Client: What is the target, and where is the site?

Consultant: It is a STAS-like domain-containing protein from Ruminococcus. The site spans a helical face and a neighbouring strand. All structures and binding effects here are computed, with no experimental test.

Client: The target sequence is: MNENTTNIIVKDYINKTQAITTADAEIIFKVISSIFDKSENVKLDFSDLNLVLSCFLNRAVGDLYGKYSNDFIKEHLSFSNVTDSDAIILKNVVDRAKDYYKDEDKAKERLKEAFNDD

The starting nanobody, numbered sequentially, is: QVQLQESGGGLVQAGGSLRLSCAASGGTSSLYFMGWFRQAPGKEREFVAASRIGTDTFYYADSVRGRFTISRDNAKNTVYLEMNSLKPEDTAVYYCAATRRKGLLTFLMGRANFWGQGTQVTVSS

In silico complex, binder last:
Amino acid sequence: MNENTTNIIVKDYINKTQAITTADAEIIFKVISSIFDKSENVKLDFSDLNLVLSCFLNRAVGDLYGKYSNDFIKEHLSFSNVTDSDAIILKNVVDRAKDYYKDEDKAKERLKEAFNDD
Amino acid sequence: QVQLQESGGGLVQAGGSLRLSCAASGGTSSLYFMGWFRQAPGKEREFVAASRIGTDTFYYADSVRGRFTISRDNAKNTVYLEMNSLKPEDTAVYYCAATRRKGLLTFLMGRANFWGQGTQVTVSS
């Protein structure tokens, strides 16, 4: 039973209703990471956001897939108050991030093999 | 207990068309979404299309937008997937899914309450 869930209200952490910059996304990414490093849960709350761009979500959420496994994120990250249009953007961000970091792992493996061959 | 039954799968040549059906029975009045997912061999199940129940609002994965059309017959509690311009990469088991959860995002992520047994679609080159 996951009783330790931190509700992160995005607008309160970035002090604005537009989630558009990577600088603001860094704030969210770092707070999520600090909670995930304790193996605790995050609920990311999109209340009262007027605009959400994919570049913000790529940094705040997408980049988590480079630091944590897909299963860990599935277990520990949830969302609330996401509009339908933001849901579409977020789904695309998550899918692309999973693909990107899967390909990055393969690239790192190839570099290790090439280095070891030397 | 909601039960979902898919039909309409089969073998088709590239460029061809198929129409899938999914009939829902049981306590269907509490459903917020019905839609389609697919799973190709060796891949994770992925979202294809969704219908928000009680609306004319439909959602599509980017890979199928413009080629697939979801529709709904409210009287029959049935959703359809018209698949046109089929490609070999569309080969998969197609699953119908339904949920009692209001949020679109959880459905898009594959977190649905009810699933059909799947119907095979094979697209030959």

The first round pairs R52L in CDR2 with L104I in CDR3. Binder Arg52 forms a salt bridge with target Asp84, while Leu104 touches Asp84, Ala87 and Ile88. Does the variant outperform the start?

Consultant: No, it is predicted to underperform badly, with no reliable pose. Leucine cannot make that salt bridge, but either mutation could be responsible.

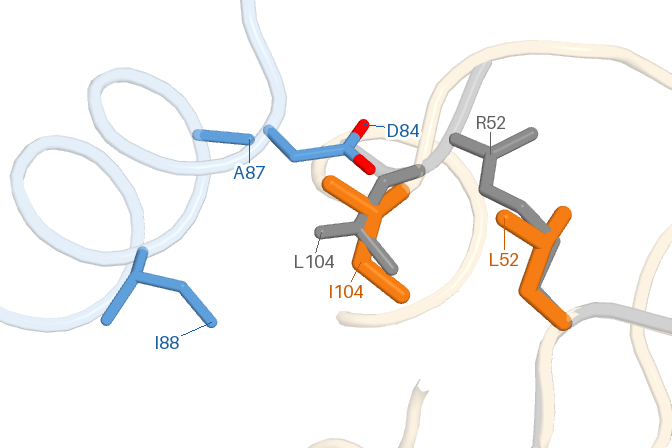
R52L and L104I overlaid on the earlier pose near Asp84, Ala87 and Ile88, with old side chains gray, new ones orange and target residues blue. Dashes in these pictures mark polar contacts in a single prediction; the text follows the consensus of the predictions, so the two can differ.

Client: How does R52I with L108H rank? Binder Leu108, in CDR3, lies against target Ala87, Ile88 and Lys91.

Consultant: Far below the baseline in predicted binding, with no dependable placement. It removes the same charge and makes a hydrophobic contact more polar; the effects cannot be separated.

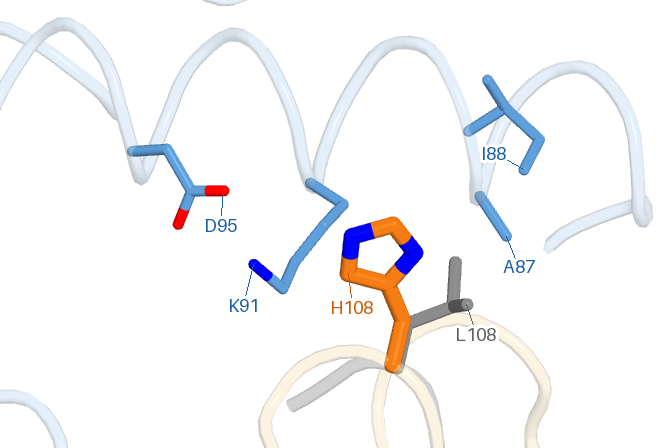
L108H overlaid on the earlier pose near target Ala87, Ile88, Lys91 and Asp95.

Client: Binder Gly103, in CDR3, has no consistent target contact. Does G103L favour binding?

Consultant: It disfavours predicted binding, although the leucine reaches target Val82. Perhaps the loop needs glycine's flexibility.

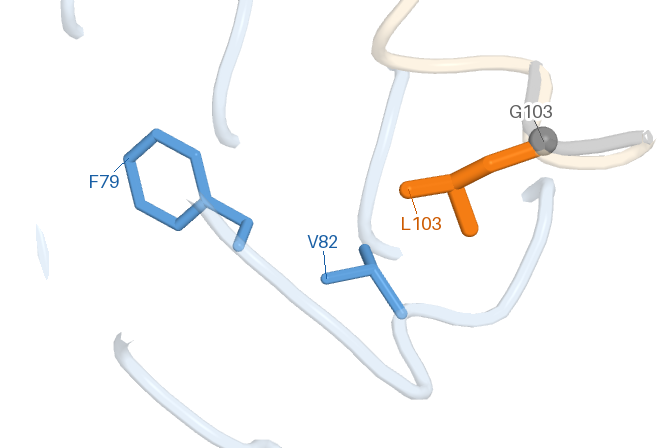
G103L beside target Phe79 and Val82.

Client: What happens to affinity with L108M, replacing the leucine against target Ala87, Ile88 and Lys91?

Consultant: Predicted affinity falls sharply, and the pose becomes uncertain. Methionine is hydrophobic too, so leucine's branched shape may matter.

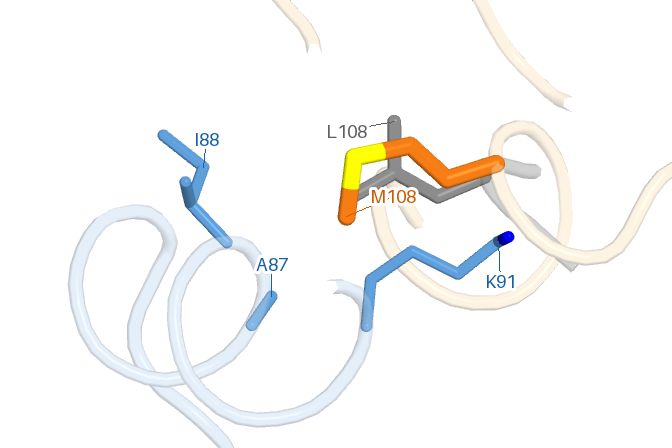
L108M with target Ala87, Ile88 and Lys91.

Client: Binder Met109, in CDR3, touches target Lys91 and Val94. Does M109L outperform the baseline?

Consultant: Yes, in the prediction, and it becomes the baseline. Leu109 keeps Val94 and trades Lys91 for Phe79. Binder Arg111 now rests against target Lys74 and hydrogen-bonds to the Leu77 backbone. The more compact side chain may seat CDR3 closer to the strand.

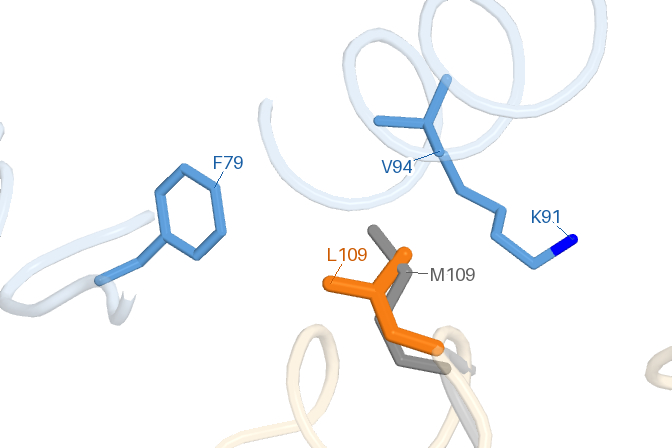
M109L among target Phe79, Lys91 and Val94.

Client: Where does L108M with R111K rank? Leu108 covers target Ala87, Ile88 and Lys91, and Arg111 meets Lys74 and Leu77.

Consultant: Far below the baseline, as modelled. Met108 keeps leucine's partners, but Lys111 has no lasting contact. Binder Leu109 loses Val94, while framework Asp62 gains a hydrogen bond to target Asn92. Arginine's reach may help, but L108M already fared badly alone.

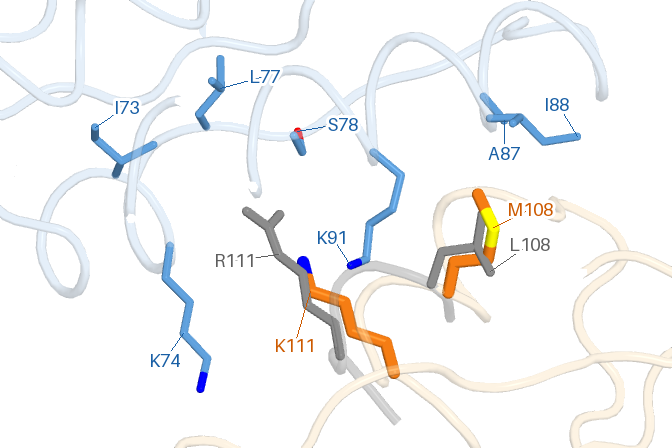
L108M and R111K with target Lys74, Leu77, Ala87, Ile88 and Lys91.

Client: Does L109Y favour binding? The leucine sits against target Phe79 and Val94.

Consultant: It strongly disfavours modelled binding. The pose shifts, and Tyr109 touches Lys91 instead. Binder Arg111 loses its contacts and Tyr59 its hydrogen bond to Asp84, though Asp62 engages target Asn92 and Arg96. The ring is probably too bulky.

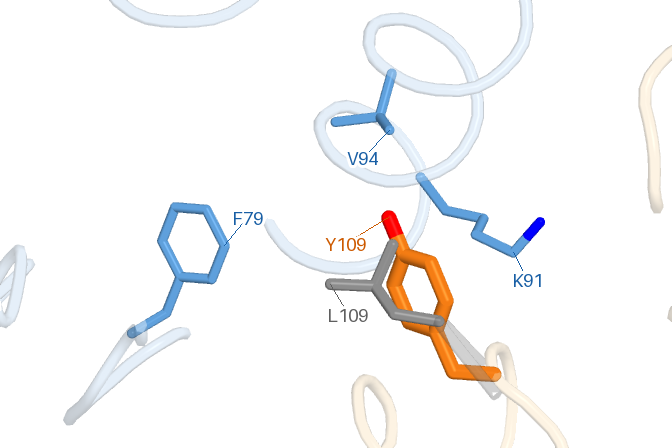
L109Y near target Phe79, Lys91 and Val94.

Client: How does affinity respond to L105D with L108D? Binder Leu105, in CDR3, nestles among target Phe79, Val82, Ala87 and Leu90, and Leu108 meets Ala87, Ile88 and Lys91.

Consultant: Predicted affinity drops steeply, and no convincing pose emerges. Burying carboxylates against a largely nonpolar surface probably costs too much in lost hydration.

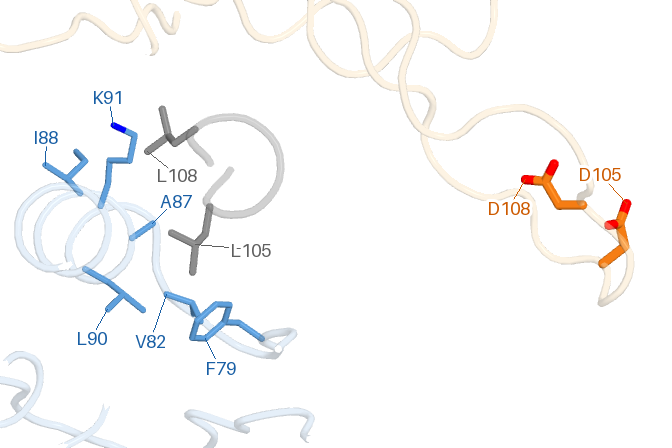
L105D and L108D overlaid on the earlier pose near target Phe79, Ala87, Leu90 and Lys91.

Client: Does L105Q with L108E, replacing the same leucines on that surface, outperform the baseline?

Consultant: No, it is predicted to do far worse, again without a settled pose. Longer polar side chains seem no substitute for hydrophobic packing.

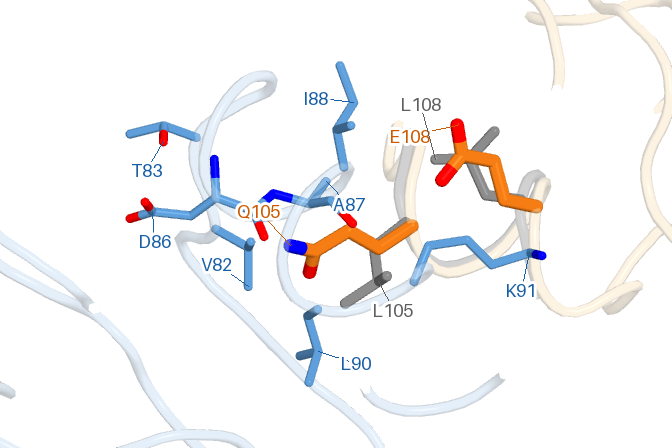
L105Q and L108E overlaid on the earlier pose near target Val82, Ala87, Ile88 and Lys91.

Client: How does L108E rank alone, replacing the contact with target Ala87, Ile88 and Lys91?

Consultant: Far below the baseline in the predictions, with no trustworthy pose. This mutation is damaging by itself. Any attraction to Lys91 apparently cannot make up for leucine's fit.

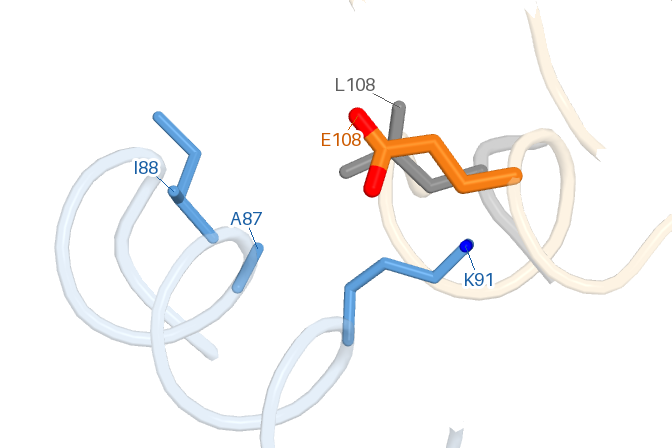
L108E overlaid on the earlier pose near target Ala87, Ile88 and Lys91.

Client: Binder Arg100 and Thr106, both in CDR3, make no regular target contact. Does R100E with T106D favour binding?

Consultant: It favours predicted binding, and both mutations join the baseline. Neither new residue holds onto the target, so contacts don't explain the gain. A more negative loop might suit the target's nearby lysines.

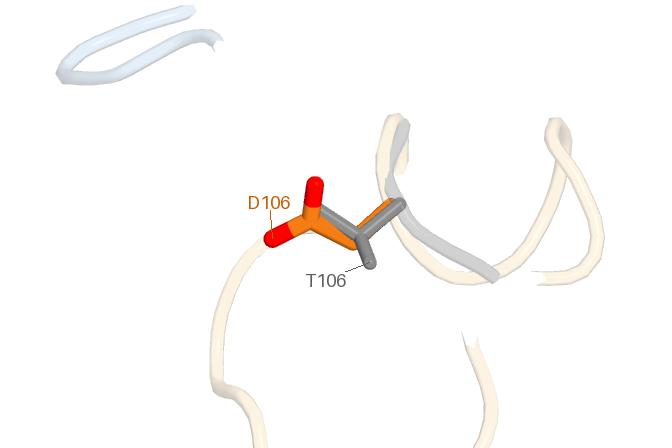
T106D, with no target residue close enough to be drawn.

Client: What do L104R and L109Y do to affinity together? Binder Leu104 now touches target Asp84 and Ala87, and Leu109 touches Phe79.

Consultant: Predicted affinity falls a long way, with no credible pose. Tyr109 was already harmful alone, so arginine's share is unclear.

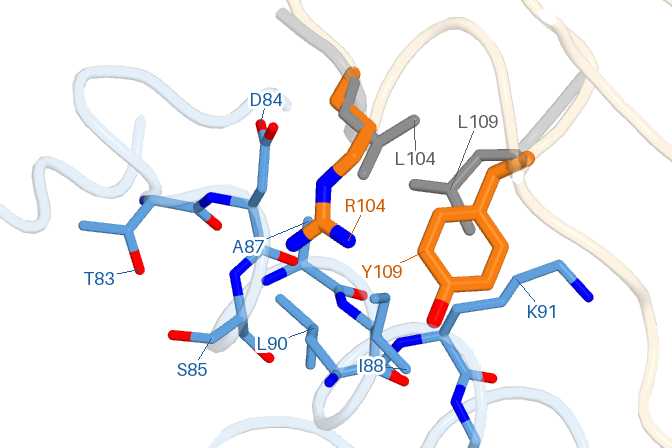
L104R and L109Y overlaid on the earlier pose near target Asp84, Ala87, Ile88 and Lys91.

Client: Does L104V with L109Y, replacing those same contacts with Asp84, Ala87 and Phe79, beat the baseline?

Consultant: No, it is expected to bind far worse, and its placement is unresolved. Valine has less reach, but the tyrosine could account for the loss.

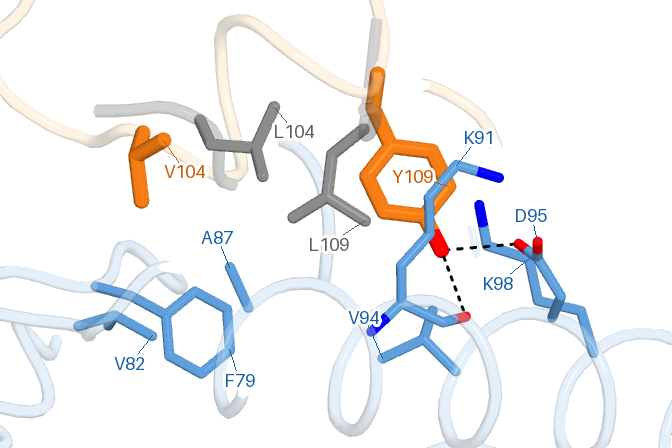
L104V and L109Y near target Phe79, Ala87, Lys91 and Val94.

Client: Where does L104F rank, replacing only the leucine against target Asp84 and Ala87?

Consultant: Far below the baseline in modelled binding. Phe104 keeps both partners and adds Ile88, while binder Tyr59 leans on Asp84. However, binder Leu105 loses Val82, and framework Glu44 loses its hydrogen bond to target Asn70 and salt bridge with Lys98. The larger ring may disturb how the nanobody sits.

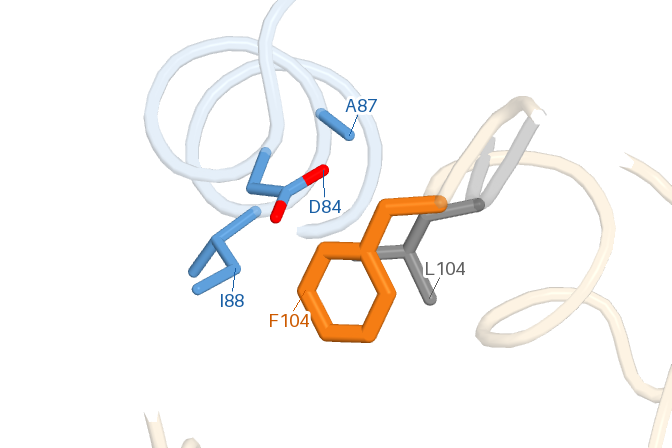
L104F beside target Asp84, Ala87 and Ile88.

Client: Does Y32N with L105I favour binding? Binder Tyr32, in CDR1, has no persistent target contact, while Leu105 touches Phe79, Val82, Ala87 and Leu90.

Consultant: It favours predicted binding, and both are kept. Ile105 retains those partners and adds Lys91, while Asn32 stays out of steady contact. Isoleucine's branching may fit the patch better, though neither mutation is tested alone.

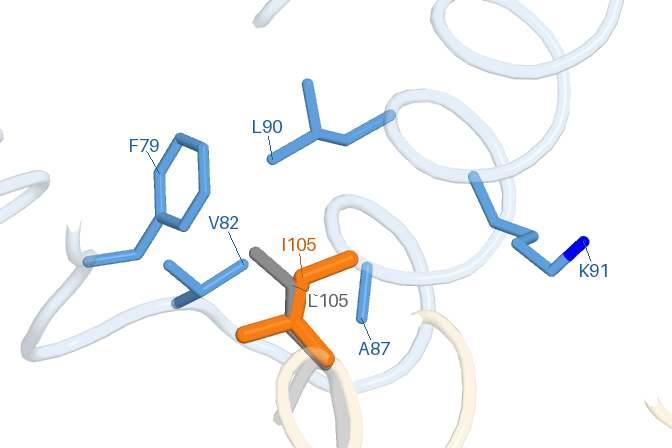
L105I among target Phe79, Val82, Ala87, Leu90 and Lys91.

Client: Which design is best overall?

Consultant: The one carrying Y32N, R100E, L105I, T106D and M109L. It has a confidently modelled interface and is predicted to bind far better than the start.

Its sequence is: QVQLQESGGGLVQAGGSLRLSCAASGGTSSLNFMGWFRQAPGKEREFVAASRIGTDTFYYADSVRGRFTISRDNAKNTVYLEMNSLKPEDTAVYYCAATERKGLIDFLLGRANFWGQGTQVTVSS

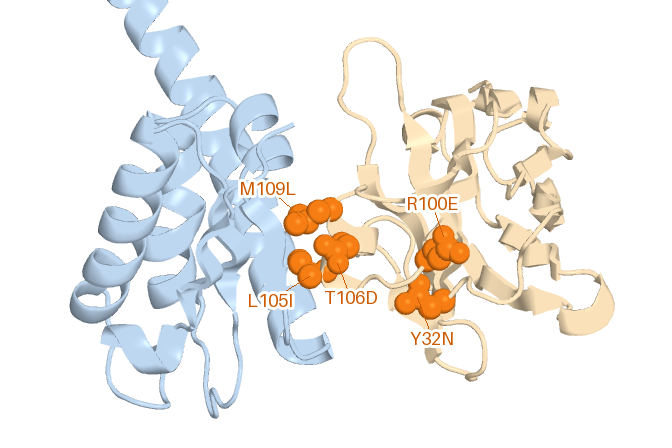
The final complex, with the target pale blue, the binder pale orange and side chains that differ from the start as orange spheres.

Client: What does this target want from a binder?

Consultant: The predictions favour branched aliphatic side chains in CDR3: Leu104 against target Asp84 and Ala87, Ile105 on the patch around Phe79 and Leu90, Leu108 over Ala87, Ile88 and Lys91, and Leu109 against Phe79 and Val94. Around these, binder Arg52 and Tyr59 bond to Asp84, and Arg111 to the Leu77 backbone, though none of the three is mutated alone.

They disfavour phenylalanine at binder position 104, tyrosine at 109, methionine or glutamate at 108, and leucine in place of Gly103. Polar replacements at 105 and 108 together also fare badly. Added negative charge appears acceptable at 100 and 106, away from the hydrophobic contacts.